Variants of a minibinder against a VRR-NUC domain-containing protein

The target was a VRR-NUC domain-containing protein from Bacteroidales.

Target sequence: MTFRTSANKCKCGTPALRGKDVCLSCFVKQDEATQRKKPGHEEDDIQEAFFTPARIIFPKLGKLLIAIPNGGKRDKREAARLKKQGVTPGASDILCLVPNDKYNYLCLETKTETGTQSDEQKEFQKQVEAAGGLYLIYRSAAEGIEILKDYLSTSKYK

Starting binder sequence: MTDEELTELFRYAVAHPRAMKFFVDFAAEEVRRGDTELYDMAMNILENSSNPDFQIFGRYLKAAAQ

Co-folded model of the target and the binder:
Amino acid sequence: MTFRTSANKCKCGTPALRGKDVCLSCFVKQDEATQRKKPGHEEDDIQEAFFTPARIIFPKLGKLLIAIPNGGKRDKREAARLKKQGVTPGASDILCLVPNDKYNYLCLETKTETGTQSDEQKEFQKQVEAAGGLYLIYRSAAEGIEILKDYLSTSKYK
Amino acid sequence: MTDEELTELFRYAVAHPRAMKFFVDFAAEEVRRGDTELYDMAMNILENSSNPDFQIFGRYLKAAAQ
Repeated sequence: MTFRTSANKCKCGTPALRGKDVCLSCFVKQDEATQRKKPGHEEDDIQEAFFTPARIIFPKLGKLLIAIPNGGKRDKREAARLKKQGVTPGASDILCLVPNDKYNYLCLETKTETGTQSDEQKEFQKQVEAAGGLYLIYRSAAEGIEILKDYLSTSKYK
Repeated sequence: MTDEELTELFRYAVAHPRAMKFFVDFAAEEVRRGDTELYDMAMNILENSSNPDFQIFGRYLKAAAQ
């Protein structure tokens, strides 16, 4: 196989990938072991799986597709400091700051399959919709990409 | 590597963005070097799948390789 060169061997004895010290199979095993050590990060994983391809698939968005770093576990002093700096309870996880033919902007909220909105998130959604934005929940990277594709289909930022 | 092995890797990678990015970066760089073997194998699997996660992965790979 031309994409494998023998510059180094993987620990399993298979030729490593060109310019790497690992083969594909062992890289997957290493990544899988790392994931088992990170329980309880399901929403973060979904959001990363969305953002990673989204920035490449929709390059015209540039800096206008952004994450709001909501929540995470913070001590009371740090949480109070950030609230004073404008961190808004219930704000969506993602902003797409471009308009389409119907809406002024898009807000995306990341949820696991069973996740539900908090009261603060429901209030944020209500205010987004009153201000002419679109608020949608997505539960997988594929769903998020399709929402973004559909939203942008009537935008000059496609 | 066989199509079956690569398909199994993709089933893992669609749920694990670090693995997806690793594969995409590697395969796209191989294309830039003029070696399209891995890219062509991957696109054949990803584009012909009815799985929407595979279709998104394929769009990502294609965009990265351009």

All structures and binding outcomes below were computed, and none was measured experimentally.

The first mutant carried E30Y, in binder helix 2, where the glutamate had touched target F3 and formed a salt bridge with target R18. Predicted binding went down, and the starting design remained the current lead. The mutant could not be placed reliably, so a poor fit of the bulky, uncharged ring was only a possible explanation.

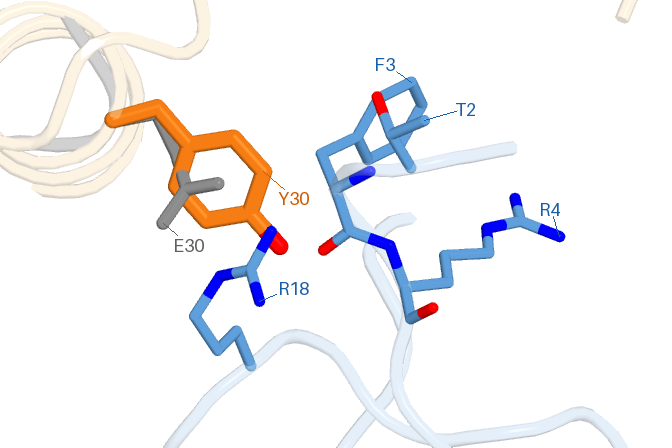
E30Y overlaid on the earlier pose near target F3 and R18, with the old side chain gray, the new one orange and target residues blue. Throughout, dashed lines are the polar contacts of just the one model drawn; some don't hold up in repeat predictions, and the text doesn't count them.

F22R replaced a helix 2 phenylalanine that lay against target L17, K20 and F27. The edit was a large gain for predicted binding and was carried forward. The arginine touched target F27 and Q30, hydrogen-bonded to the F27 backbone and formed a salt bridge with D31. It probably reached polar partners that a phenyl ring could not satisfy.

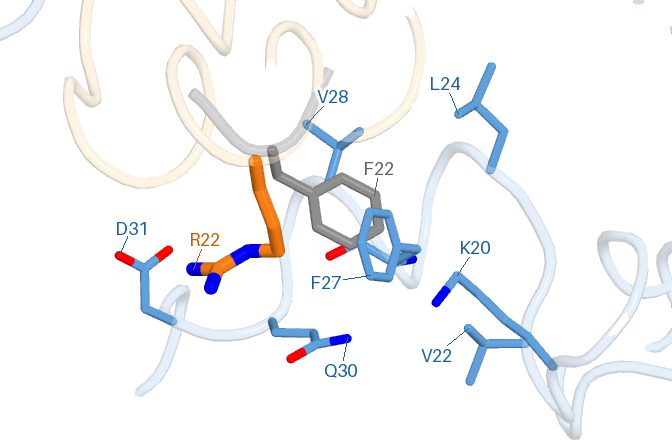
F22R beside target K20, F27, Q30 and D31.

L9N changed a helix 1 leucine that rested on target L24, S25, V28 and K29. Its effect was to reduce predicted binding, and the leucine was kept. Asparagine reached only target L24 and S25, suggesting that a small polar group covered this helical surface less well.

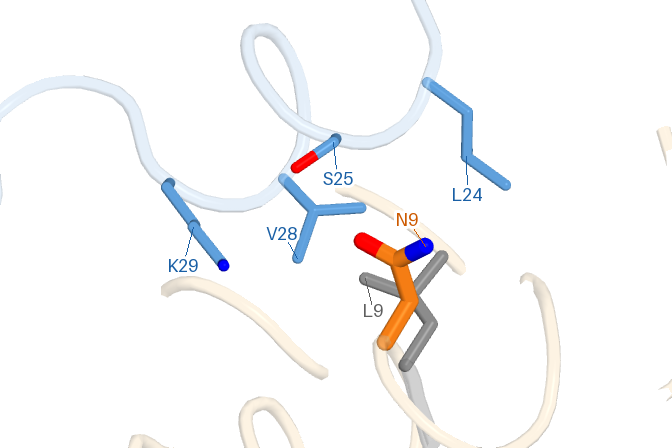
L9N beside target L24, S25, V28 and K29.

K21L+F26L+Y60I altered helices 2 and 4. Binder K21 had touched target T52, binder F26 had met target L17, K20, L24 and F27, and binder Y60 had covered target T52, P53, I56 and I57. Modelled binding fell sharply, and the edits were dropped. No dependable pose emerged. Removing two aromatic rings may have cost packing, but no single edit could be blamed.

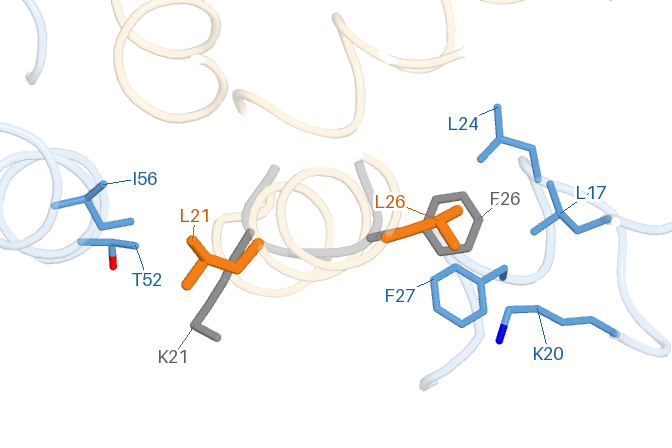
F26L and K21L with target L17, K20, L24, F27 and T52.

M1W enlarged the binder's first residue, which sat in a loop touching target M1 and L24. It was a loss for predicted binding and was not retained. The tryptophan met target L24 and S25, an exchange of contacts that did not clearly explain the decline.

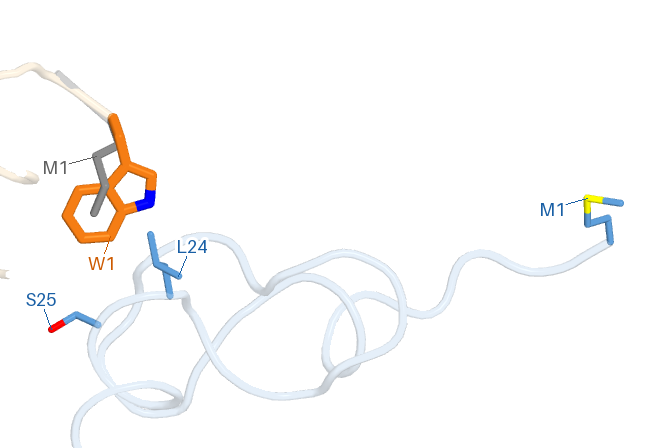
M1W beside target M1, L24 and S25.

R22K exchanged the helix 2 arginine, which engaged target F27, Q30 and D31, for another basic residue. This left predicted binding about where it was, and the arginine stayed. Lysine lay against target F27, V28 and Q30 and hydrogen-bonded to Q30. A long, positive hydrogen-bond donor thus seemed sufficient, even without the bridge to target D31.

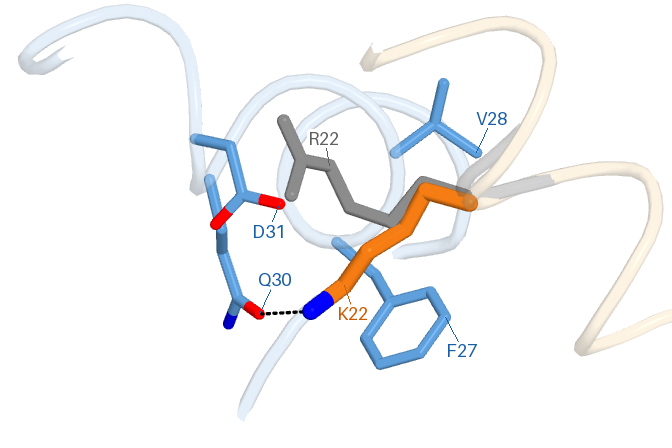
R22K beside target F27, V28, Q30 and D31.

A19W+R59M+Y60H changed a helix 2 alanine touching target V28, a helix 4 arginine touching target I57, and the tyrosine spanning target T52, P53, I56 and I57. Computed binding went down steeply, and the current lead stood. The mutant had no trustworthy pose. Crowding by tryptophan or poorer coverage by histidine was plausible, but the effects could not be separated.

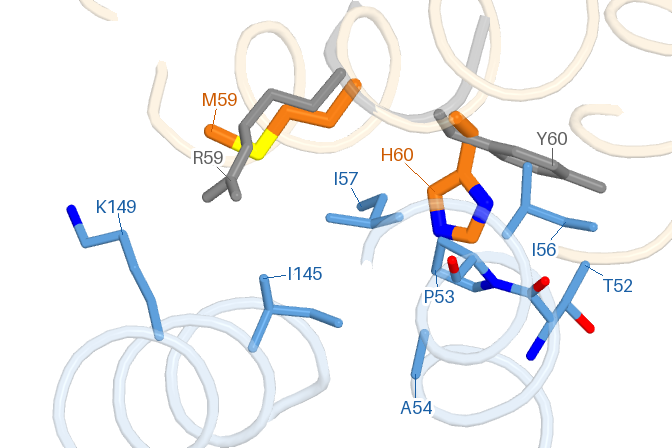
Y60H and R59M overlaid on the earlier pose near target T52, P53, I56 and I57.

Y12F removed the hydroxyl from a helix 1 tyrosine that, in the current lead, touched only target K29. It was a gain for predicted binding and was kept alongside F22R. The phenylalanine lay along target K29, E32 and A33, and binder H16 also reached target E32. Without a hydroxyl to solvate, the ring may have settled closer to the target helix. The gain came despite the loss of the salt bridge between binder E30 and target R18.

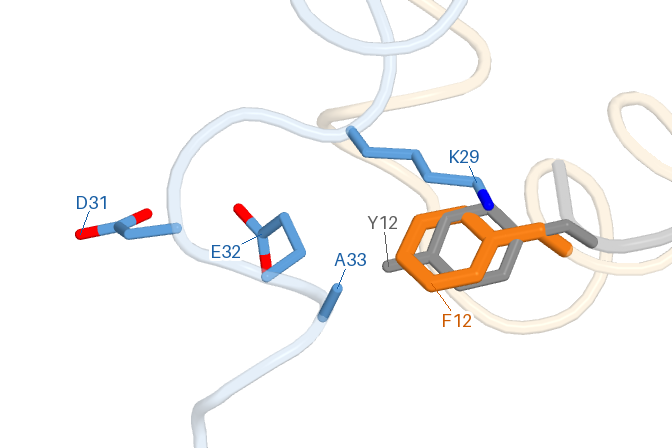
Y12F beside target K29, E32 and A33.

L9M+R22L+Y60W involved three helices. Binder L9 had covered the patch around target L24 and V28, and binder Y60 the one around target P53 and I56. Binder R22 now bonded to the target V28 backbone and paired with target E32. Together the edits greatly reduced predicted binding and were discarded. The pose was too uncertain to assign contacts. Leucine could not have made the arginine's polar bonds, although the other edits may also have contributed.

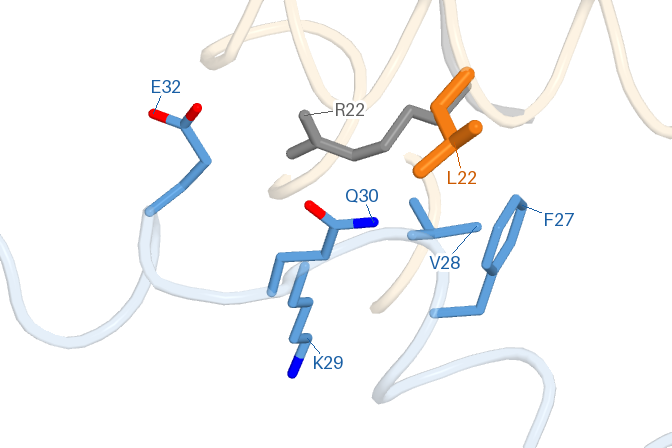
R22L overlaid on the earlier pose near target V28, Q30 and E32.

F26S removed the helix 2 ring seated among target L17, K20, L24 and F27. Predicted binding dropped sharply, and the phenylalanine was retained. Serine only grazed target F27, probably leaving a largely hydrophobic patch uncovered.

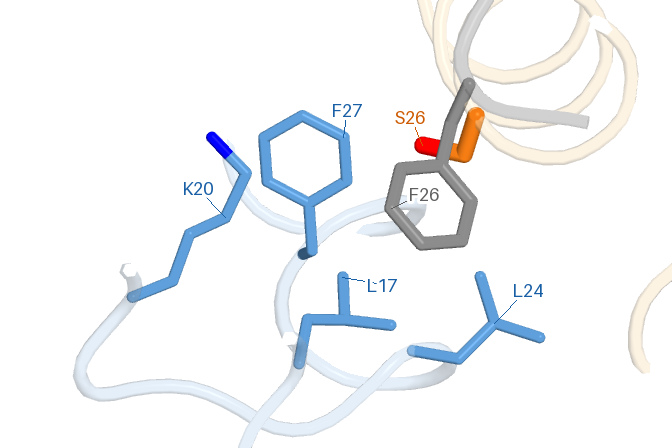
F26S among target L17, K20, L24 and F27.

F26Y added a hydroxyl to the same ring, on the same patch. It was roughly neutral for predicted binding, so the current lead was unchanged. Tyrosine preserved the contacts with target L17, K20, L24 and F27, suggesting that aromatic bulk was what mattered here.

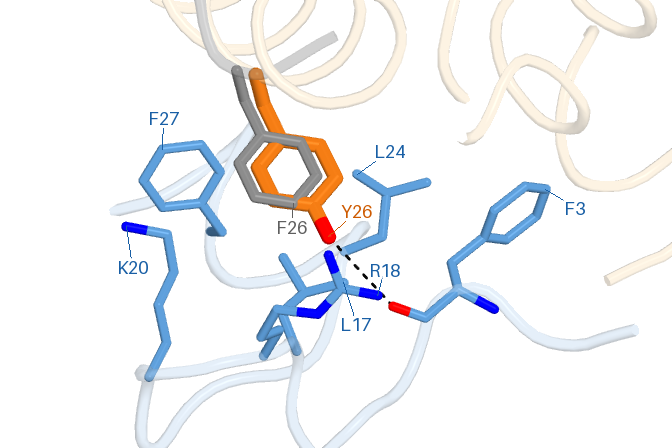
F26Y among target L17, R18, K20, L24 and F27.

L38F+I56M+R59T altered helices 3 and 4. Binder L38 had touched target L24, and binder I56 had met target P53, A142 and I145. Binder R59 had rested on target I57, paired with target E146 but close to the like charge of target K149. The combination boosted predicted binding and became the current lead. The phenylalanine added target L17, the methionine kept the isoleucine's partners, and the threonine held target I57 while shedding both charge interactions. Wider hydrophobic coverage or reduced repulsion could have helped, but neither was tested alone.

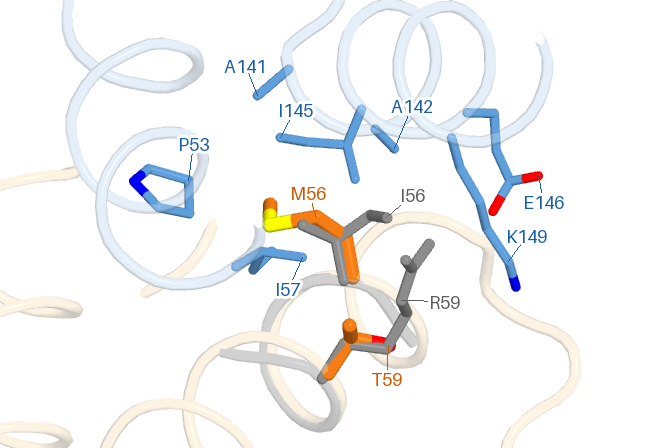
I56M and R59T with target P53, I57, A142, I145, E146 and K149.

A19L+F26N+E30D lay entirely in helix 2, where the alanine had touched target V28, the ring had covered target L17, K20, L24 and F27, and the glutamate had paired with target R18. Modelled binding went far down, and the edits were rejected. Leucine met target F27 and D31, asparagine touched only target K20, and aspartate paired with that same lysine. Given the F26S result, losing the ring was a likely contributor.

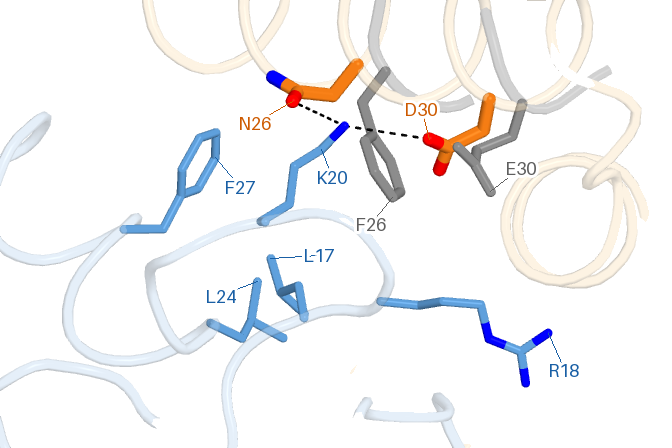
F26N and E30D with target L17, R18, K20, L24 and F27.

L9K put a charge in place of the helix 1 leucine lying on target L24, S25, V28 and K29. It was a loss for predicted binding and was set aside. Lysine hydrogen-bonded to target S25 but, like asparagine, missed V28 and K29. The new bond apparently did not compensate for the lost nonpolar packing.

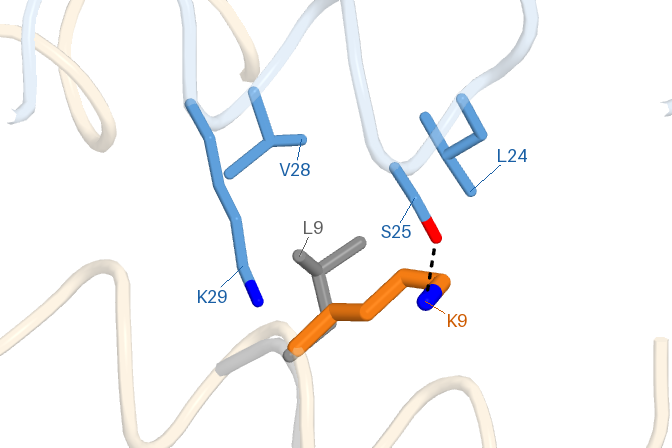
L9K beside target L24, S25, V28 and K29.

M41R replaced a helix 3 methionine that had no persistent contact with the target. It left computed binding essentially as it was and was not adopted. Arginine found no stable partner either, consistent with a position outside the interface.

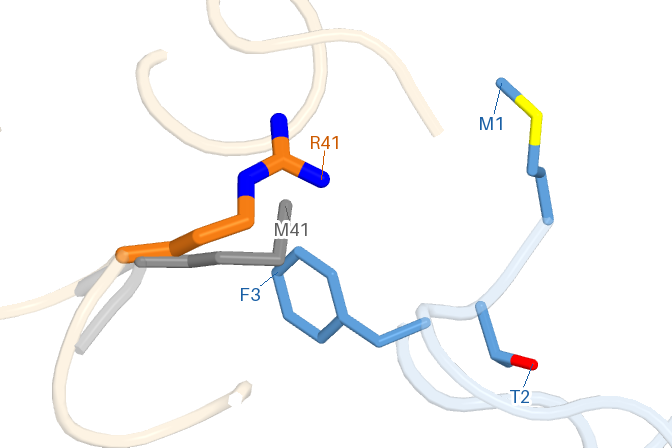
M41R with target M1, T2 and F3.

F23S+D35S+A63G shortened three residues. Binder F23 in helix 2 had touched target L24 and V28, binder D35 in a loop had no lasting partner, and binder A63 in helix 4 had touched target I56 and I57. Predicted binding fell heavily, and the current lead was kept. The binder shifted, and none of the new residues held a contact. Loss of the ring or a glycine-weakened helix may have been responsible, though neither was isolated.

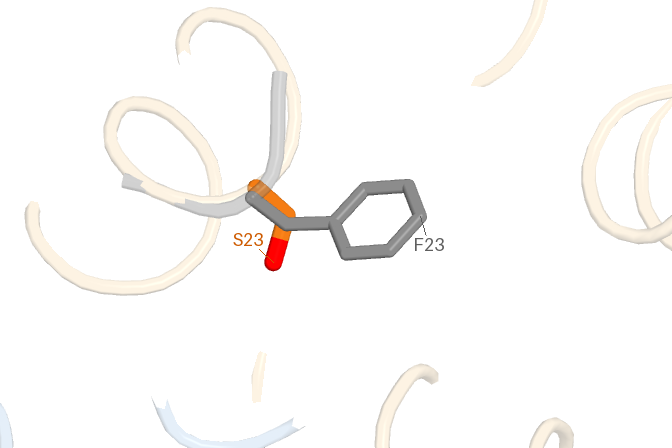
F23S with the earlier binder overlaid on the new pose and no target residue near enough to draw.

The best design overall was Y12F+F22R+L38F+I56M+R59T. Its predicted binding was far better than that of the start, and its interface was modelled with confidence.

Final binder sequence: MTDEELTELFRFAVAHPRAMKRFVDFAAEEVRRGDTEFYDMAMNILENSSNPDFQMFGTYLKAAAQ

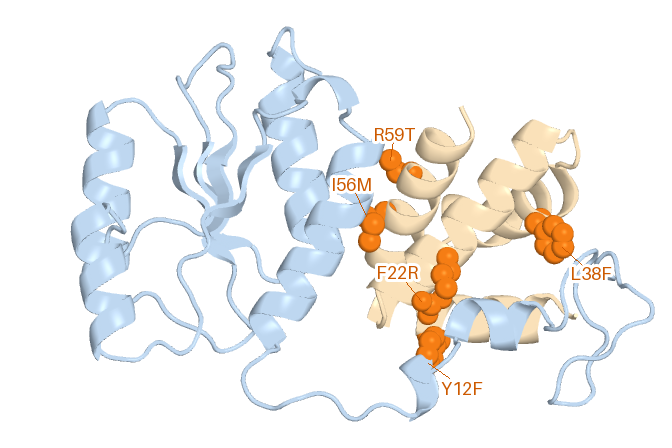
The final complex, with the target pale blue, the binder pale orange and side chains that differ from the start as orange spheres.

Taken together, the predictions favored hydrophobic coverage of target L17, L24, F27 and V28. The clearest preferences were an aromatic ring at binder position 26, either phenylalanine or tyrosine, and leucine at position 9, with binder F23 and F38 completing that surface. Nearby, they favored phenylalanine over tyrosine at position 12, and arginine or lysine at position 22, facing the polar groups around target Q30.

A second patch, made up of target T52, P53, I56, I57, A142 and I145, was covered by the uncharged binder residues M56, T59, Y60 and A63, although evidence for these came only from combined edits. The predictions disfavored polar or charged residues at binder position 9, small polar residues at 26, tryptophan at 1 and tyrosine in place of E30, as well as every combination that replaced binder F23 or Y60.